# Substitutions in a nanobody against an Alicyclobacillus cold-shock domain protein

The starting design was a nanobody (VHH) directed at a cold-shock DNA-binding domain protein from Alicyclobacillus. When modelled, it did not settle into any reliable position on the target. All structures and changes in binding described here were computed rather than measured.

Target sequence: MQRGVICFVHPNGRQGVLRVRGGWDLPFDAADCAALGHVRPGDHVAFDVMQTPEGPVAYNLIRRR

Starting design: QVQLQESGGGLVQPGGSLRLSCAASGFTFSDLGDSWVRQAPGEGREWVSIIFTELGSTYYADSVKGRFTIARDNVKNTLYLLMDSLKSDDTAVYYCAKLVLSGGGRLKIYWGQGTQVTVSS

Computed backbone of the complex, before any changes:
């Protein structure tokens, strides 16, 4: 898993953009991570990256300390 | 299927201004927001700004806060990025991107083709 910090979150609390360690911003989708709950800007997360035809997307988010 | 077309890029001196435009066409079921993303040579994509559809709230990357403004004209279905006080670090290809929920509830991103912004003395 890779690490990053939440930059912003859609009002639904589950989708948005995170900053990957190393300074890249990456869209995330936490729809399949019901146990995660709502994430907030500044949360530290671990995640996997899925390559899609539209580009990379972070998924399988786990909140970290 | 959404189609996005950017325009307004170009060469500008440091301290200058530009307005980028992104015309959108096509239909989506669940539009979450519209955004500007930039990519400098040899770097990853950076989400510069987002305007969320439902609440109209905005996000700006710290690197552009106070200098860039995102705006949307719903009548023209056009997204803008007003860039002021440009710096050499703002040199990048700028893409508009539309965030939607697909029919299965998964996040889907539609990308434009990009417009080059070059800030050089």
């Amino acid at each position: 898993m890779q690490r990053g910090v939440i930059c912003f979150v859609h009002p639904n609390g589950r989708q948005g953009v995170l900053r990957v360690r190393g300074g890249w911003d990456l869209p995330f989708d936490a729809a399949d991570c019901a146990a995660l709950g709502h994430v907030r800007p500044g949360d530290h997360v671990a995640f996997d990256v899925m390559q899609t035809p539209e580009g990379p997307v972070a998924y399988n988010l786990i909140r970290r300390r | 299927q959404v189609q996005l077309q950017e325009s307004g890029g170009g060469l500008v001196q440091p301290g200058g201004s530009l307005r980028l435009s992104c015309a959108a066409s096509g239909f989506t079921f669940s539009d979450l927001g519209d955004s500007w993303v930039r990519q400098a040579p040899g770097e990853g994509r950076e989400w510069v700004s987002i305007i969320f559809t439902e609440l109209g709230s905005t996000y700006y990357a710290d690197s552009v806060k106070g200098r860039f403004t995102i705006a949307r004209d719903n009548v023209k279905n056009t997204l803008y990025l007003l860039m002021d006080s440009l710096k050499s670090d703002d040199t990048a290809v700028y893409y508009c991107a539309k965030l939607v929920l697909s029919g299965g509830g998964r996040l889907k991103i539609y990308w434009g083709q990009g417009t080059q912004v070059t800030v050089s003395s």

Residues were numbered sequentially along each chain, not by an antibody scheme. Each variant was made from the running best, initially the starting design, and compared with it.

## Ile109 to Asn

The first variant changed Ile109 to Asn in the binder's CDR3, where the isoleucine had no assignable partners. The result was a predicted loss. This variant could not be placed reliably either, so no contacts explained the cost of the polar amide.

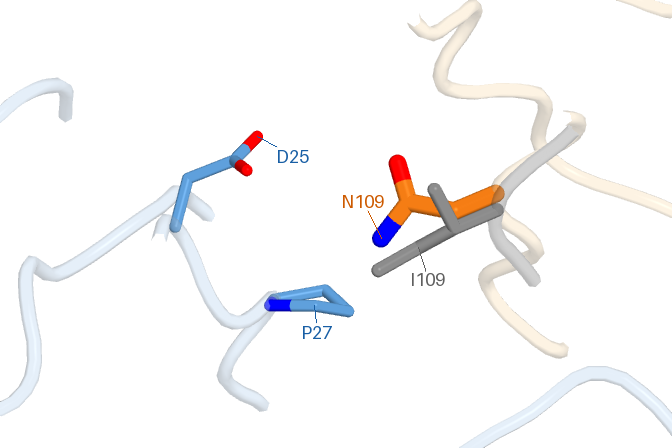
Binder Ile109 (gray) to Asn (orange) is shown with target Asp25 and Pro27 (blue), the old binder laid onto the new pose. Dashes in these pictures mark polar contacts in a single prediction; some don't hold up in repeat predictions, and the text doesn't count them.

## Phe52 to Met

In CDR2, Phe52 to Met exchanged an aromatic ring, also without known partners, for a flexible chain. A predicted loss followed. The ring may have been useful, but the complex remained too uncertain to show how.

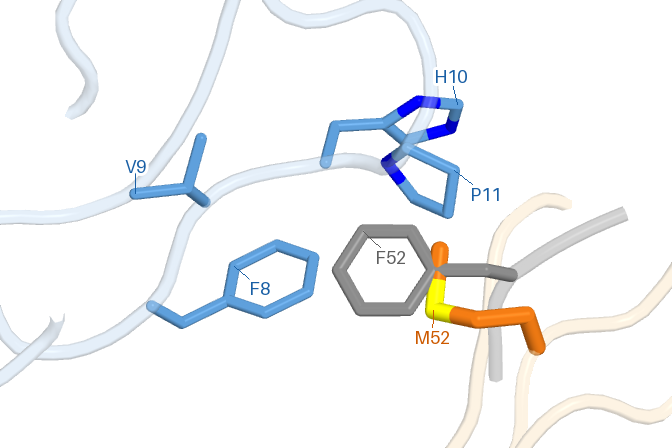
Binder Phe52 to Met is shown with target Phe8, Val9, His10 and Pro11.

## Tyr59 to Met

Tyr59 to Met replaced another CDR2 aromatic residue whose contacts were undefined. It brought a predicted gain, and the variant became the running best. The binder now took up a definite position, with Met59 against Phe8 on a target strand. A slimmer nonpolar side chain may have fitted there more easily than tyrosine.

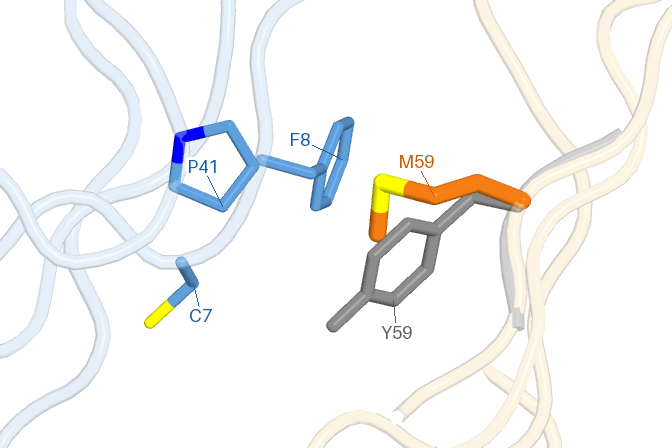
Binder Tyr59 to Met is shown with target Cys7, Phe8 and Pro41, the old binder superposed on the new pose.

## Gly33 to Ala and Ile109 to Leu

Gly33 to Ala in CDR1 was combined with Ile109 to Leu in CDR3. The glycine had made no consistent contact, while the isoleucine had rested on target Val17 and Pro27. The predicted gain was large, and both substitutions were carried forward.

Ala33 met target Phe8, and Leu109 lay against target Val17 and Asp25. Binder Arg106 also gained contact with target Pro53. The added methyl group may have filled a gap beside the aromatic ring, and leucine's branching may have suited the strand surface, but neither substitution was tested alone.

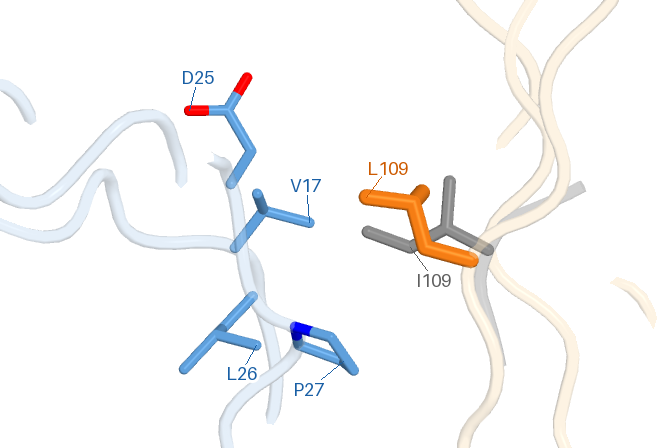
Binder Ile109 to Leu is shown with target Val17, Asp25, Leu26 and Pro27.

## Ile50 to Phe

Ile50 to Phe enlarged a CDR2 side chain that had leaned on target Phe8. This gave a predicted loss. The new ring touched the same residue and found no further partner. The contacts alone did not explain the result, although the space may have been too tight for phenylalanine.

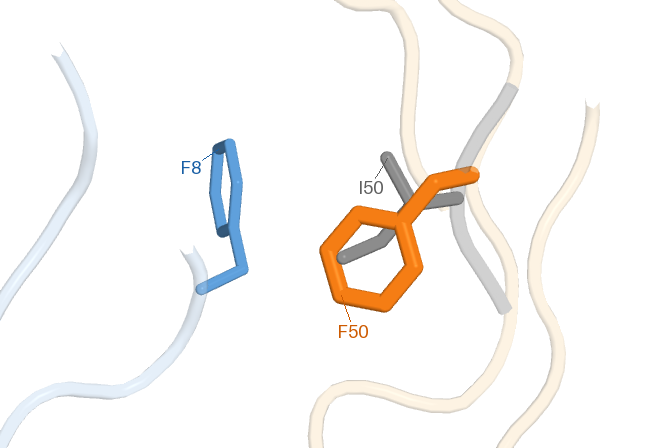
Binder Ile50 to Phe is shown with target Phe8.

## Leu32 to Gln

Leu32 to Gln altered a CDR1 residue that had lain against target His10 and Gln15 and formed a backbone hydrogen bond to that histidine. The variant showed a predicted loss.

Gln32 kept the hydrogen bond but not the packing. Binder Leu99, Arg106 and Leu107 also parted from target Val17, Pro53 and Val57, respectively, although binder Ser102 reached target Glu54. Leucine's nonpolar surface probably helped seat the binder in a way that the backbone bond alone could not.

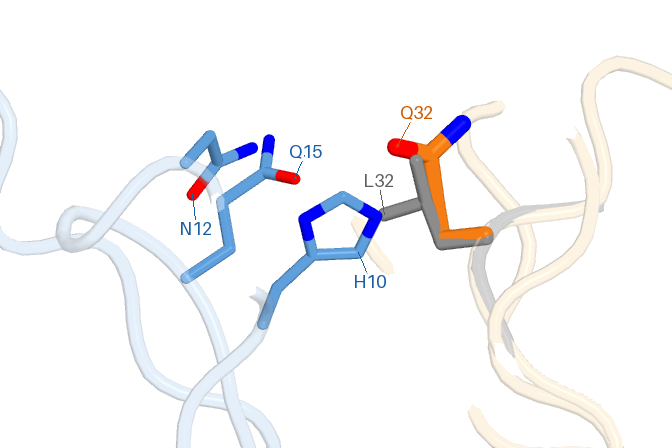
Binder Leu32 to Gln is shown with target His10, Asn12 and Gln15.

## Phe52 to Asn

Phe52 to Asn put a short amide in place of the CDR2 ring, which by now covered target Phe8, His10 and Pro11. A large predicted loss resulted. Of those partners, Asn52 retained only Pro11, suggesting that it was too small and polar to span the junction of strand and loop.

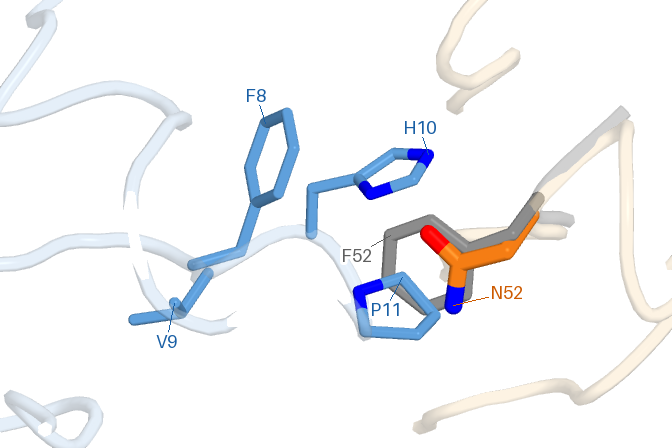
Binder Phe52 to Asn is shown with target Phe8, Val9, His10 and Pro11.

## Met59 to Leu and Leu107 to Met

Met59 to Leu was paired with Leu107 to Met. In the running best, Met59 only grazed target Phe8, whereas Leu107 in CDR3 sat among target Gln15, Pro27, Asp29 and Val57. Predicted binding was essentially unchanged, and the pair was not kept.

Leu59 remained at the margin, while Met107 preserved leucine's partners and added target Phe28. Both sites appeared to tolerate nonpolar chains of similar size, although opposing effects could have cancelled.

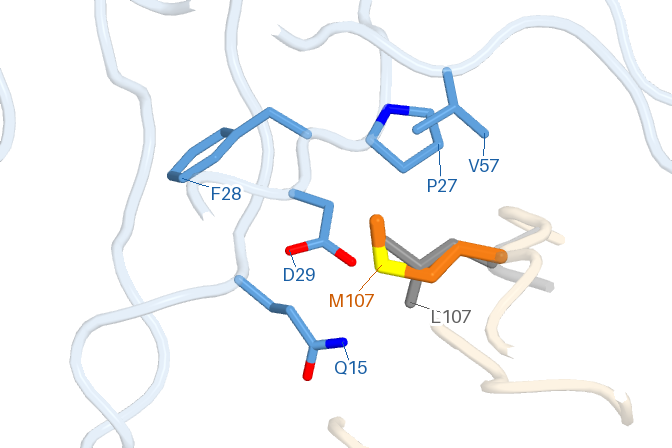
Binder Leu107 to Met is shown with target Gln15, Pro27, Phe28, Asp29 and Val57.

## Leu55 to Ile and Leu107 to His

Leu55 to Ile changed a CDR2 contact with target Pro11, while Leu107 to His changed the residue lying among target Gln15, Pro27, Asp29 and Val57. Together they produced a large predicted loss. The binder no longer had a dependable placement. A rigid, polar ring may have been unsuitable at binder position 107, but the altered branching at 55 could also have contributed.

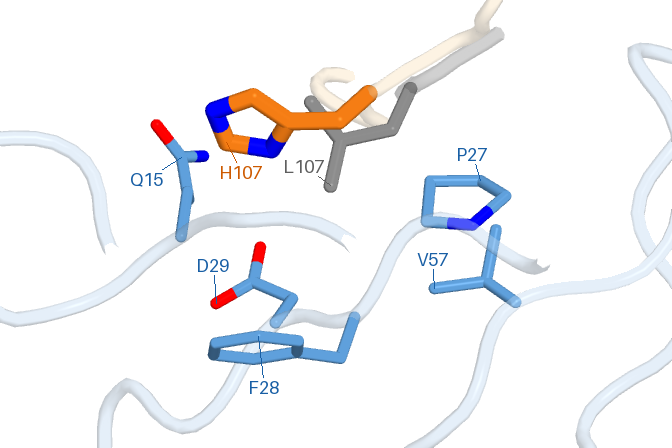
Binder Leu107 to His is shown with target Gln15, Pro27, Phe28, Asp29 and Val57, the variant laid onto the earlier design's pose.

## Phe52 to Gln

Phe52 to Gln introduced a longer amide where the ring had met target Phe8, His10 and Pro11. The predicted loss was large.

Gln52 reached target His10 and Pro11 but not Phe8. Binder Leu32, Leu55 and Leu99 lost their packing against target His10, Pro11 and Val17, respectively, while binder Ser102 picked up target Glu54. Both amides had now given up target Phe8, which suggested that contact between the aromatic rings mattered.

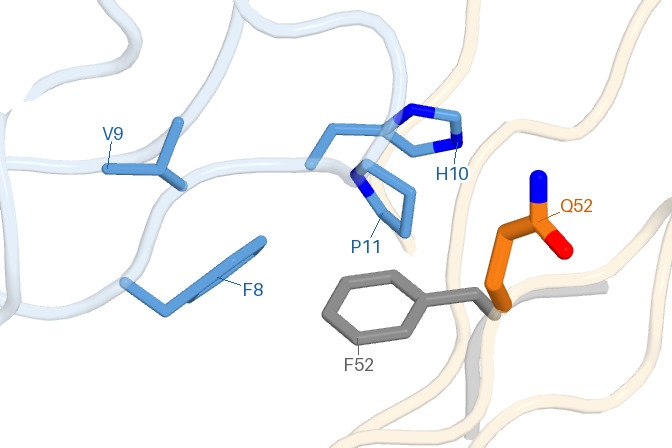
Binder Phe52 to Gln is shown with target Phe8, Val9, His10 and Pro11.

## Leu99 to Phe

Near the start of CDR3, Leu99 to Phe enlarged a residue that had rested on the target's strands at Phe8, Gly16 and Val17. The outcome was a predicted loss. Phe99 kept those partners and added target Gln15 and Pro27, so the contacts offered no direct explanation. The ring may have crowded a site that leucine already filled.

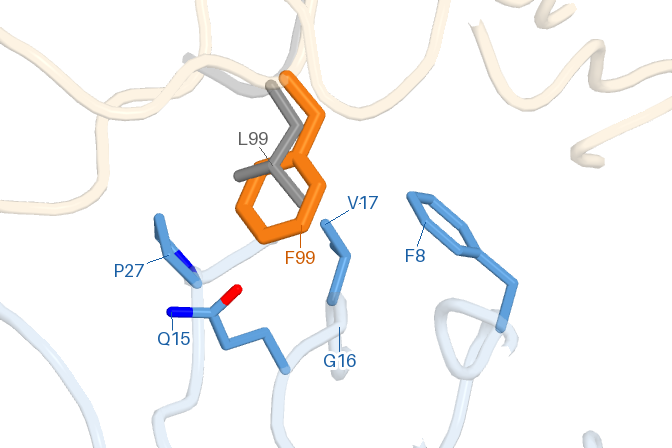
Binder Leu99 to Phe is shown with target Phe8, Gln15, Gly16, Val17 and Pro27.

## Leu99 to Met

Leu99 to Met placed an unbranched chain at the same site, over target Phe8, Gly16 and Val17. This too led to a predicted loss. Met99 no longer touched target Val17, although binder Ser102 gained target Glu54. Taken with the phenylalanine variant, this suggested that the site favored leucine's compact, branched shape over nonpolar character alone.

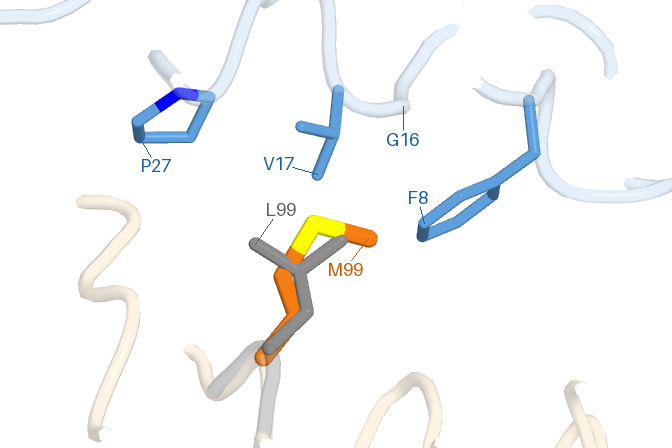
Binder Leu99 to Met is shown with target Phe8, Gly16, Val17 and Pro27.

## Arg106 to Trp

Arg106 to Trp replaced a positively charged CDR3 residue that had lain along a target loop at Pro53 and Glu54. With a predicted gain, this variant became the running best.

Trp106 held those contacts and extended to target Thr52, and binder Ser102 came against target Glu54. Arginine had shown no salt bridge to that glutamate, so its charge may have contributed little. The broad indole ring probably offered the proline and its neighbours a better packing surface.

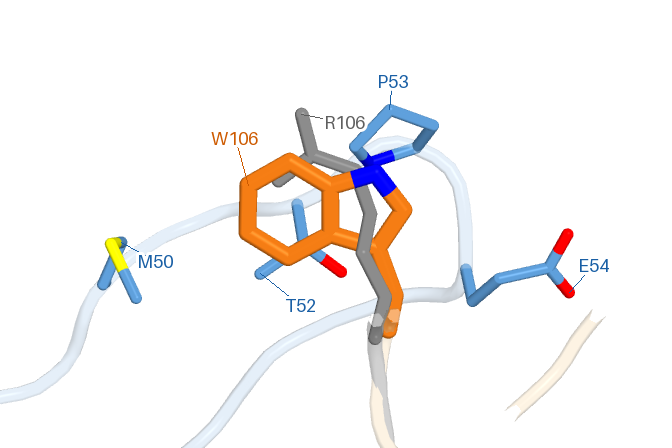
Binder Arg106 to Trp is shown with target Met50, Thr52, Pro53 and Glu54.

## Ser102 to Thr and Leu107 to Phe

Ser102 to Thr and Leu107 to Phe both added bulk to CDR3. The serine had touched target Glu54, and the leucine target Gln15, Pro27, Asp29 and Val57. The pair incurred a large predicted loss, and the binder's position became uncertain. Crowding was a plausible cause, but it could not be assigned to either substitution.

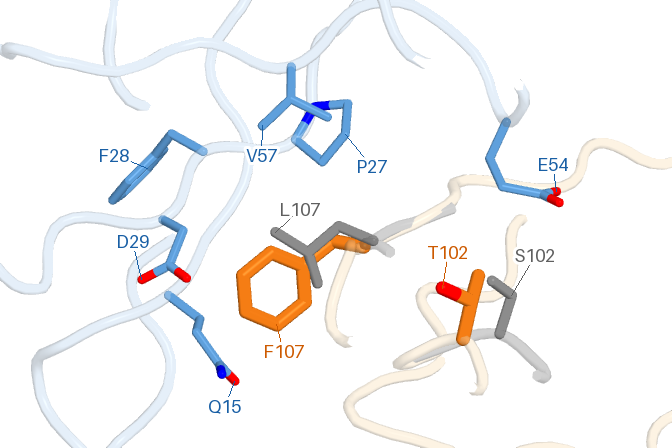
Binder Leu107 to Phe and Ser102 to Thr are shown with target Gln15, Pro27, Phe28, Asp29, Glu54 and Val57.

## Phe52 to His and Ser57 to Arg

Phe52 to His was combined with Ser57 to Arg in CDR2. The phenylalanine now spanned target Phe8, Val9, His10 and Pro11, while the serine only brushed that proline. A predicted loss ensued.

His52 kept all the ring's partners except target Val9, and Arg57 stayed peripheral. Histidine may have partly stood in for phenylalanine, consistent with a milder loss than the amides caused, though the arginine's effect was not separated.

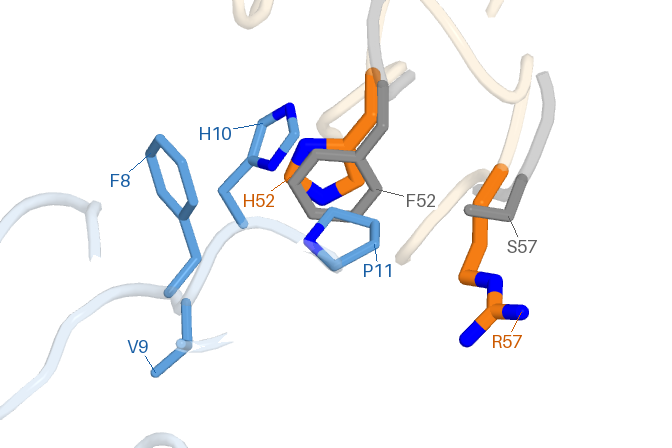
Binder Phe52 to His and Ser57 to Arg are shown with target Phe8, Val9, His10 and Pro11.

## Ser102 to Val and Leu109 to Tyr

Ser102 to Val removed a hydroxyl from the residue touching target Glu54, and Leu109 to Tyr enlarged the one against target Val17 and Asp25. There was a large predicted loss. No trustworthy arrangement of the complex remained. Tyrosine may have been too bulky for the strand surface, or valine's branching may have disturbed CDR3.

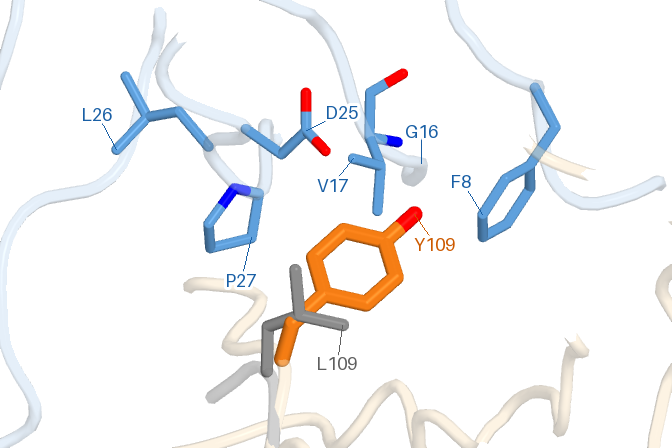
Binder Leu109 to Tyr is shown with target Phe8, Gly16, Val17, Asp25, Leu26 and Pro27, the variant superposed on the earlier design's pose.

## Leu32 to Phe

Leu32 to Phe changed the CDR1 residue that held target His10 through packing and a backbone hydrogen bond. It registered a predicted loss.

Phe32 touched target His10 and Gln15 but lacked the hydrogen bond. Binder Trp106 gained target Met50, while binder Leu107 lost target Val57. Glutamine had kept only the bond and phenylalanine only the packing, so leucine's advantage may have lain in allowing both.

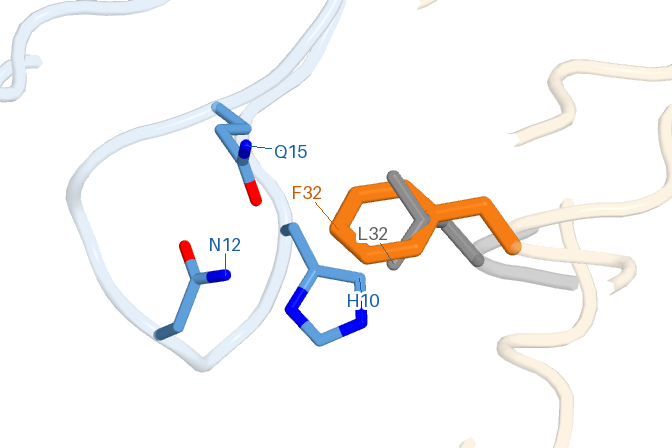
Binder Leu32 to Phe is shown with target His10, Asn12 and Gln15.

## The best design and what the predictions favored

The best design overall carried Gly33 to Ala, Tyr59 to Met, Arg106 to Trp and Ile109 to Leu. It showed a large predicted gain over the start and a confidently modelled interface.

Final design: QVQLQESGGGLVQPGGSLRLSCAASGFTFSDLADSWVRQAPGEGREWVSIIFTELGSTMYADSVKGRFTIARDNVKNTLYLLMDSLKSDDTAVYYCAKLVLSGGGWLKLYWGQGTQVTVSS

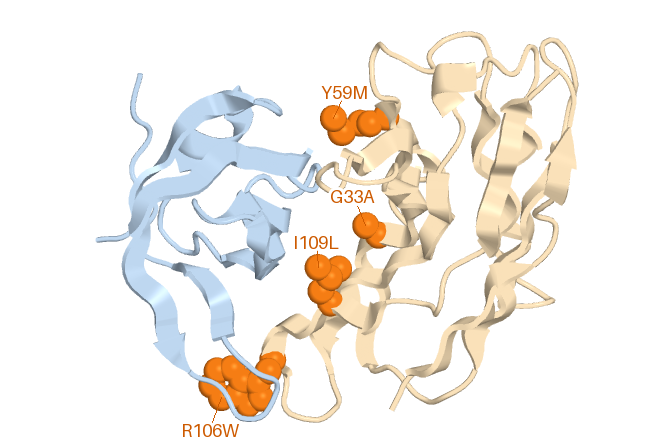
The whole final complex is shown with the target pale blue, the binder pale orange and the side chains that differ from the start as orange spheres.

The predictions favored closely fitted nonpolar side chains over the target's strands. Binder Ala33, Ile50, Phe52 and Leu99 surrounded target Phe8, with Leu99 and Leu109 also covering target Val17. Binder Met59, preferred to tyrosine, finally rested on target Pro41. Framework residues contributed too, though they were never varied: binder Trp47 lay across target Cys7, Phe8 and Val17 and hydrogen-bonded to Asp25. Binder Arg45 formed a salt bridge with that aspartate and a backbone hydrogen bond to target Arg19, despite the nearby like charge.

At the target's loops, the predictions favored broad rings: phenylalanine at binder position 52, by target His10 and Pro11, and tryptophan at 106, along target Thr52 to Glu54. Binder Leu32 and Leu55 supported the first patch, and Ser102 and Lys108 the second. Binder position 107 appeared to suit leucine or methionine.

The changes to avoid were polar amides at binder positions 32, 52 and 109, methionine at 52 or 99, and phenylalanine at 32, 50 or 99. Rings at 107 or 109 and beta-branched residues at 55 or 102 were also suspect, though tested only in pairs. Overall, the predictions favored keeping the aliphatic contacts compact and reserving added aromatic bulk for the target loop around Pro53.